# A minibinder for a Salicaceae ubiquitin-like domain-containing protein

The target is a ubiquitin-like domain-containing protein from Salicaceae.

Target sequence: MKVNIDFEGVNRQLIVRDDATVLDLKMKVQETFGFLATNQKLFINGSAMVDDYSKLVSYGMVDGANISFRFKILIQGQPNQFGNSKEYELFVDGSNTVLNLKQMLNSEYGIDIRTIKFKMDNNDNLDDNTKIWNYNIKPGSYLHMI

Starting binder: SEALERLRREFEEEMDRIEREAGGDVEAVKRGAIESFKRIYEEAKEIVRRKGLDPREAIDLALKMLAIIEKRLRRLRQ

The two are predicted to dock like this:
Amino acid sequence: MKVNIDFEGVNRQLIVRDDATVLDLKMKVQETFGFLATNQKLFINGSAMVDDYSKLVSYGMVDGANISFRFKILIQGQPNQFGNSKEYELFVDGSNTVLNLKQMLNSEYGIDIRTIKFKMDNNDNLDDNTKIWNYNIKPGSYLHMI
Amino acid sequence: SEALERLRREFEEEMDRIEREAGGDVEAVKRGAIESFKRIYEEAKEIVRRKGLDPREAIDLALKMLAIIEKRLRRLRQ
Repeated sequence: MKVNIDFEGVNRQLIVRDDATVLDLKMKVQETFGFLATNQKLFINGSAMVDDYSKLVSYGMVDGANISFRFKILIQGQPNQFGNSKEYELFVDGSNTVLNLKQMLNSEYGIDIRTIKFKMDNNDNLDDNTKIWNYNIKPGSYLHMI
Repeated sequence: SEALERLRREFEEEMDRIEREAGGDVEAVKRGAIESFKRIYEEAKEIVRRKGLDPREAIDLALKMLAIIEKRLRRLRQ
């Protein structure tokens, strides 16, 4: 079964068995792009394939299907009164804006968008309207809330 | 299964060796980890097939091994 995947404008065709699971596809992505399977979220027709144990065909996967990919990033929250920070996980793609990340933190973790500001090692104030690929944010990248 | 638990322990031993040999090179650890993971997962699937075990047991092992890789890589980057 041929599966088409796009990552940052690069299209690759992957070949998996017809009886392959979601995990098997993630391992093929891992082999091709070098991203650990645990850092991947795969989508078909806008729906996440969340069960690593399920067969791809159970999600409606057919030969020549197009899938999309999101990668995990880590966000360290502000320290609390004891100096400890929560760590948040988001699955994103490079076309997401910084504002989109704030919206995801609100949606997934209930954090008020207006309180969120990000920094990275080389930039103290990430701009809401900038796509995250412009900040070289990659699978496993680590951001800090300030 | 004892056979699959032995593979998990073998994988941890392989990770220790890979980290020692890489001398702090995180990308070399990652490449070696992925290679070792692939070999051991294929062996786990064969054990499951040969012994008539639930196929989910091989996937369980794979997920445990991936968690080990992620934890070790995060430590090395800190």

All structures and binding outcomes here are predictions drawn from a modeled interface, not measurements.

## The face toward target Met27, Tyr53 and Ala37

The mutant F37I+Y41A+L63T is predicted to bind far more weakly than the starting design. Originally, Phe37 and Tyr41 of binder helix 2 rest against target Met27, and Leu63 of helix 3 meets target Tyr53. The mutant cannot be placed reliably. Loss of nonpolar surface is a plausible cause, but no single change can be blamed.

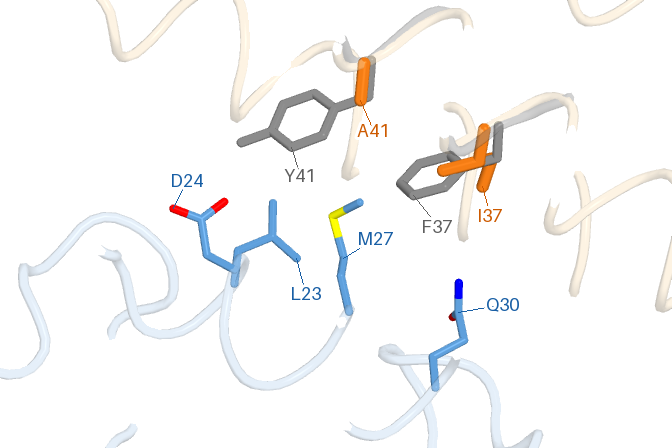
Y41A and F37I, overlaid on the earlier pose near target Asp24 and Met27, with old side chains gray, new ones orange and target residues blue. Throughout, dashed lines are the polar contacts of just the one model drawn; only those that persist from model to model count as bonds in the text.

For I59L+L63Q+R74K, predicted binding is much weaker. These helix 3 changes affect Ile59 against target Leu23 and Tyr53, Leu63 against that same tyrosine, and Arg74's salt bridge to target Glu87. No dependable pose emerges. Polar glutamine is the largest chemical departure, though its effect is not isolated.

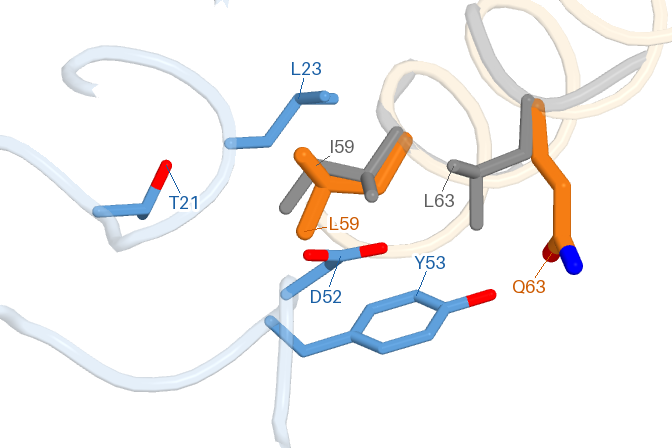
I59L and L63Q, overlaid on the earlier pose beside target Leu23 and Tyr53.

D60I is predicted to be severely damaging. Binder Asp60 lies against target Tyr53 and hydrogen-bonds to it, and with isoleucine the placement becomes uncertain. A hydrocarbon side chain cannot supply that bond, suggesting that this position needs a polar partner for the tyrosine.

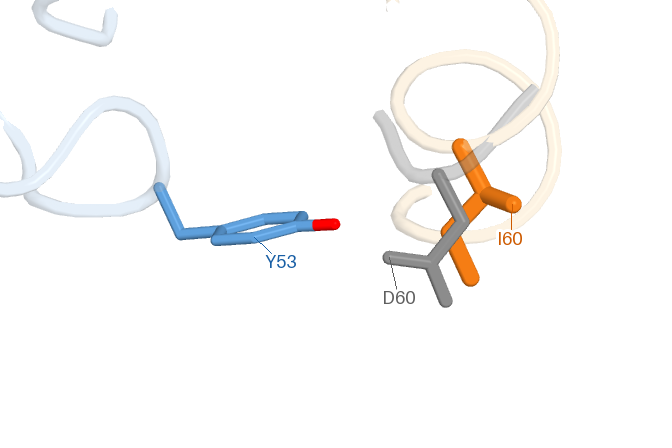
D60I beside target Tyr53.

Predicted affinity is far lower with L66R. Binder Leu66 sits against the small, nonpolar target Ala37, and the arginine mutant has no trustworthy pose. A long, charged side chain probably suits this spot poorly. The starting design remains the current lead.

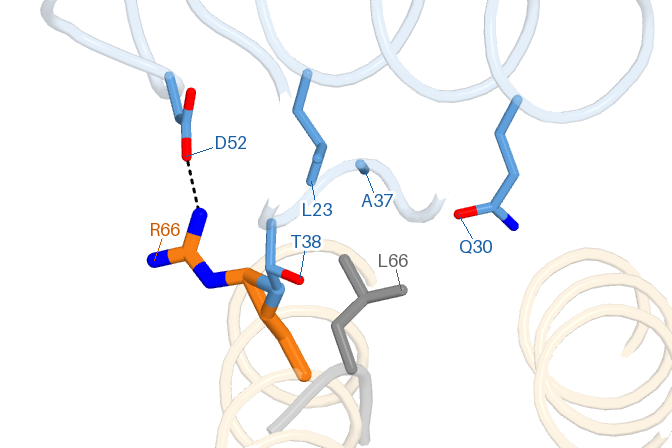
L66R near target Gln30, Ala37 and Thr38.

## Helix 2 along target Gly34 and Met27

K30Q is predicted to bind more tightly. Both lysine and glutamine at binder position 30 hydrogen-bond to the backbone of target Gly34, so that contact does not explain the gain. A neutral amide may offer the same bond at a lower cost of shedding water. This mutant becomes the current lead.

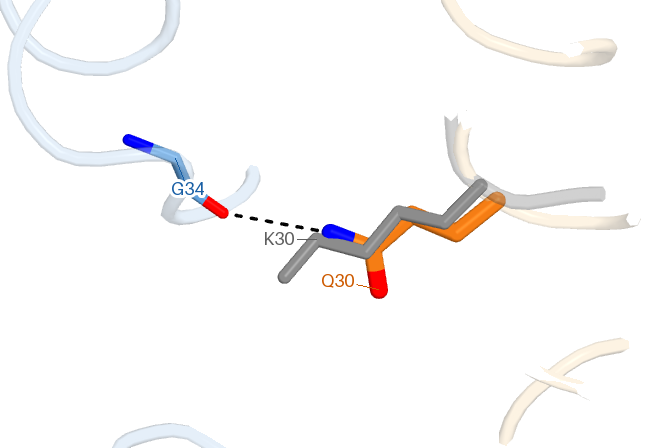
K30Q beside target Gly34.

Adding R31K+F37I+K51Q gives much stronger predicted binding. Binder Ile37 touches target Met27 as phenylalanine did, while positions 31 and 51 have no consistent target contact before or after. Elsewhere on helix 2, Ile34 reaches target Gly34, Lys38 settles against target Glu31, and Lys45 gains a salt bridge to target Asp24, although Arg74 on helix 3 loses touch with target Leu74.

Helix 2 may be seated more closely, but the credit cannot be divided, and all three changes enter the current lead. F37I also appeared in the first mutant, so its effect needs to be read alongside its companions.

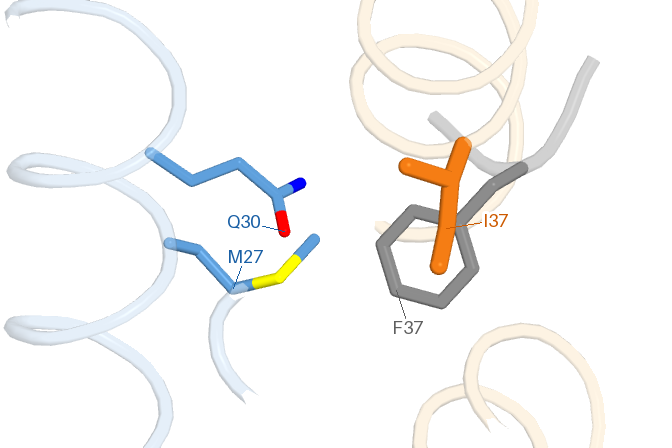
F37I near target Met27 and Gln30.

## Helix 3 at target Leu36 and the strands

I69P is predicted to be advantageous. Proline keeps isoleucine's contact with target Leu36. Binder Leu73 now meets that leucine too, Leu66 reaches target Met27, and Ile34 trades target Leu36 for Phe35. Proline usually disturbs a helix, but here its compact ring or a local bend may let its neighbors approach the target. I69P joins the current lead.

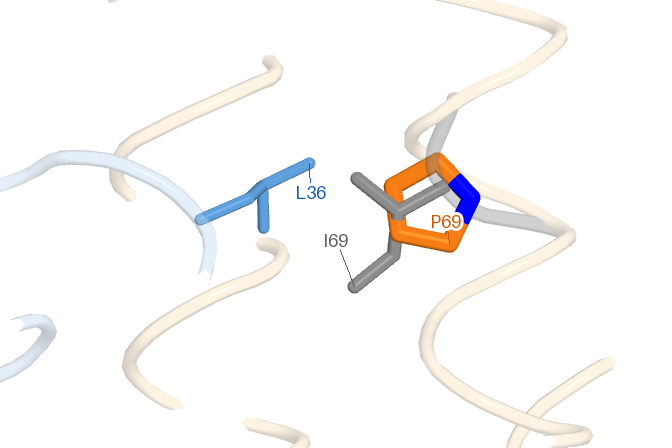
I69P against target Leu36.

With E70M, predicted binding is far weaker. Binder Glu70 touches target Thr38 and forms a salt bridge with target Lys72, whereas methionine lies against target Leu36 and Asn39. Binder Leu73 also loses target Leu36, and Leu63 loses target Leu23. The new contacts apparently cannot make up for the missing charge pair and disturbed packing.

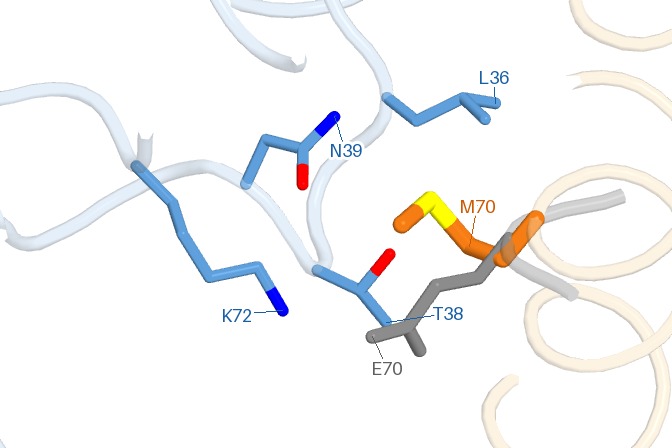
E70M among target Leu36, Thr38, Asn39 and Lys72.

R74M is predicted to bind worse. In the current lead, binder Arg74 touches target Leu74 and Tyr142 and forms salt bridges with target Glu87 and Glu89. Methionine retains only the leucine contact. The acidic pair seems to make a positive charge worthwhile, even with the like-charged target Lys72 nearby.

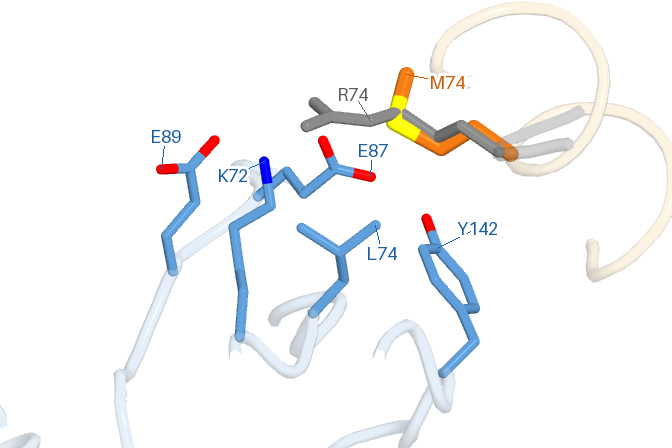
R74M near target Lys72, Leu74, Glu87, Glu89 and Tyr142.

Predicted affinity is much lower for P69Y. Tyrosine still touches target Leu36, but binder Leu66 shifts from target Met27 and Ala37 onto Leu36, and Ile34 loses target Phe35. The bulky ring may displace its neighbors, consistent with a preference for a compact residue here. Pro69 stays.

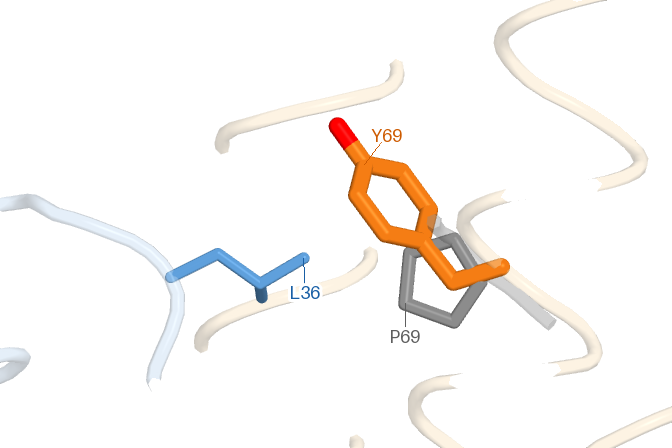
P69Y against target Leu36.

## The patch around target Leu23 and Tyr53

Q30K+L63K+P69I is predicted to bind more weakly. Binder Lys63 keeps leucine's contact with target Tyr53 and gains a salt bridge to target Asp52, but loses target Leu23. Lys30 retains the bond to target Gly34 without glutamine's contact with target Phe35. Ile69 still meets target Leu36, while binder Leu73 no longer does. Because two earlier gains are reversed at once, the value of Lys63 itself is unclear.

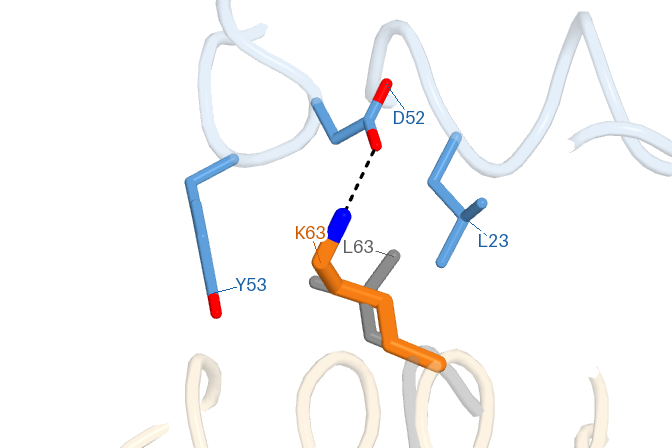
L63K near target Leu23, Asp52 and Tyr53.

The mutant D60L+A62Q+P69D is predicted to bind far worse. It removes binder Asp60's hydrogen bond to target Tyr53, enlarges Ala62, which only grazes target Leu23 and Met27, and puts a charge where Pro69 meets target Leu36. The model finds no reliable arrangement. Any of the three could contribute, and D60L echoes the earlier D60I.

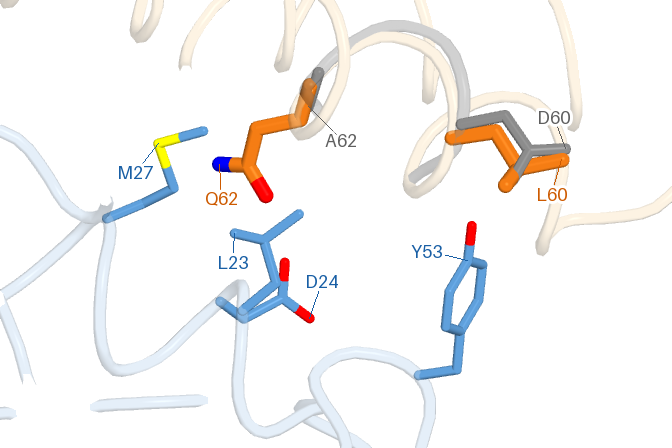
D60L and A62Q, overlaid on the earlier pose near target Leu23, Met27 and Tyr53.

For D60S+L63F+L66K, predicted affinity is far lower. Serine shortens the binder's hydrogen-bonding partner for target Tyr53, phenylalanine adds bulk where Leu63 meets target Leu23 and Tyr53, and lysine brings charge where Leu66 meets target Met27 and Ala37. The pose is unresolved and the effects are inseparable, though L66K resembles L66R.

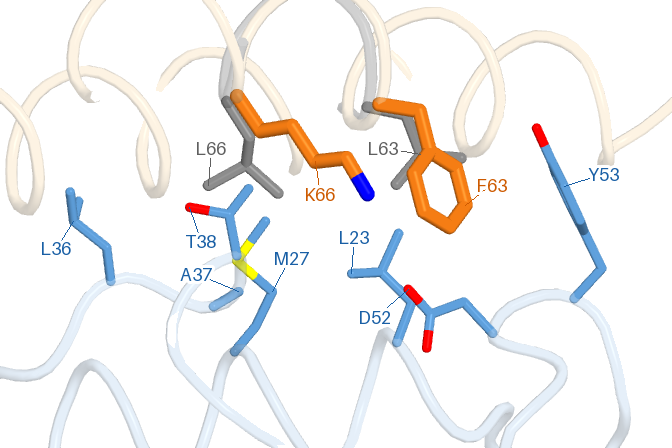
L66K and L63F, overlaid on the earlier pose near target Leu23, Met27, Ala37 and Tyr53.

I59L+L66A+E70D is predicted to be highly damaging. Binder Leu59 keeps target Leu23 and Tyr53 but loses Thr21. Ala66 only brushes the target where leucine met Met27 and Ala37. Asp70 preserves the salt bridge to target Lys72 but loses target Thr38, and binder Lys45's bridge to target Asp24 disappears. Several small gaps may add up to a looser fit.

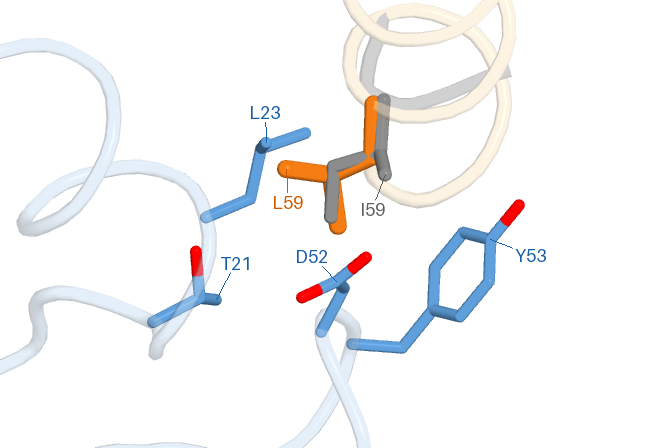
I59L near target Thr21, Leu23 and Tyr53.

I59M is predicted to be tolerated, with binding about unchanged. Methionine meets target Thr21, Leu23 and Tyr53 just as isoleucine does, so a flexible nonpolar chain seems able to cover the same patch. The current lead keeps Ile59.

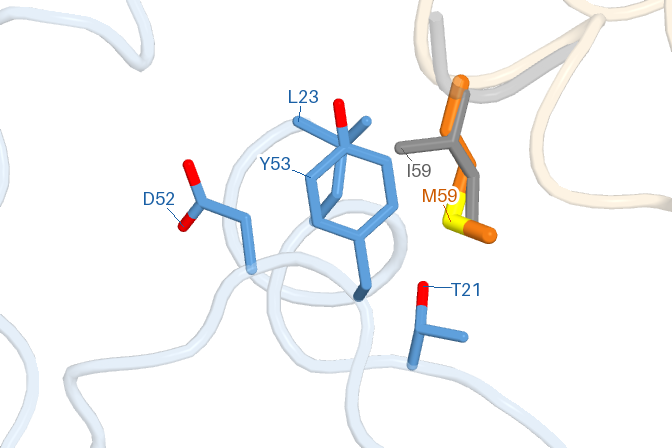
I59M against target Thr21, Leu23 and Tyr53.

## Along the target loop from Gly34 to Thr38

With Q30S, predicted binding is weaker. Binder Gln30 bonds to the backbone of target Gly34 and leans on target Phe35, whereas serine only skims the glycine. Binder Ile34 loses target Phe35 as well. Serine is probably too short to make the bond that glutamine and lysine both form.

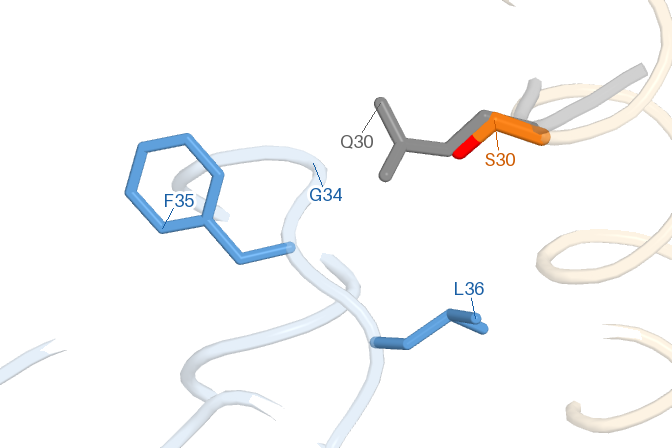
Q30S near target Gly34 and Phe35.

L66S is predicted to bind much more weakly. Serine touches target Thr38 in place of leucine's partners, Met27 and Ala37, while binder Ile34 and Leu73 lose target Phe35 and Leu36, respectively. Together with L66R, this suggests that the site wants a sizable nonpolar side chain.

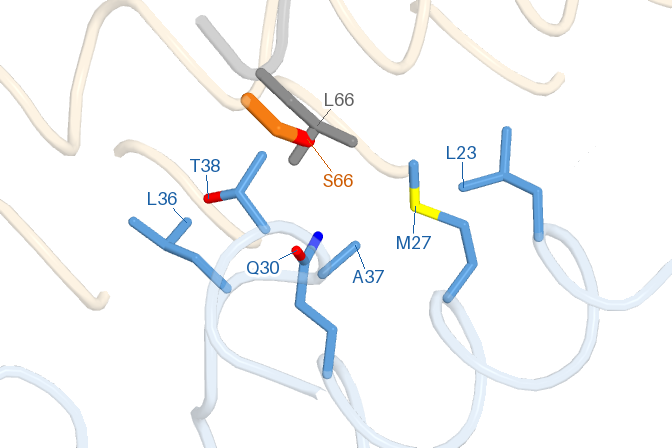
L66S near target Met27, Ala37 and Thr38.

Predicted affinity is much lower with I34H+Y41I+L73W. Binder Ile34, which lies against target Gln30, Gly34 and Phe35, becomes more polar. Binder position 41 loses the hydroxyl suited to its hydrogen bond with target Asp24, and its ring against target Met27. A large ring replaces binder Leu73 beside target Leu36. With no credible pose, these possible causes cannot be told apart.

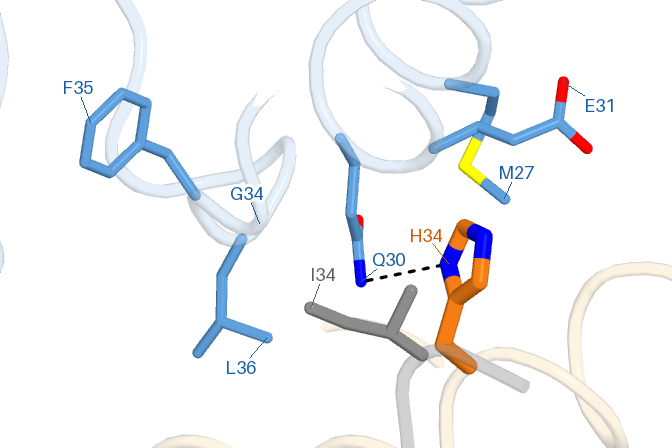
I34H near target Gln30, Gly34 and Phe35.

## The whole interface

The best design carries K30Q+R31K+F37I+K51Q+I69P. Its interface is modeled with confidence, and it is predicted to bind far more tightly than the starting design.

Final binder: SEALERLRREFEEEMDRIEREAGGDVEAVQKGAIESIKRIYEEAKEIVRRQGLDPREAIDLALKMLAIPEKRLRRLRQ

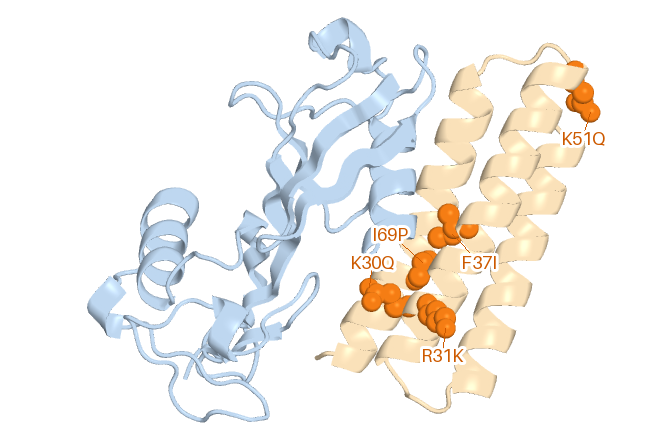
The final complex, with the target pale blue, the binder pale orange and side chains that differ from the start as orange spheres.

The predictions favor a nonpolar center spread over binder helices 2 and 3. Leu66 covers target Met27 and Ala37, and compact Pro69 joins Leu73 at target Leu36. Isoleucine or methionine at binder position 59 meets target Leu23 and Tyr53. Binder Ile34, Ile37, Tyr41 and Leu63 complete this surface, although they were changed only in combinations.

Around that center, the predictions favor polar side chains matched to their partners: Gln30 for the backbone of target Gly34, Asp60 for target Tyr53, Glu70 for target Lys72, and Arg74 for target Glu87 and Glu89. Binder Lys38 and Lys45 also pair with target Glu31 and Asp24, but were never varied.

The changes to avoid, on these predictions, are charged or small polar residues at binder position 66, a bulky ring at 69, a short side chain at 30, and nonpolar replacements at 60, 70 or 74.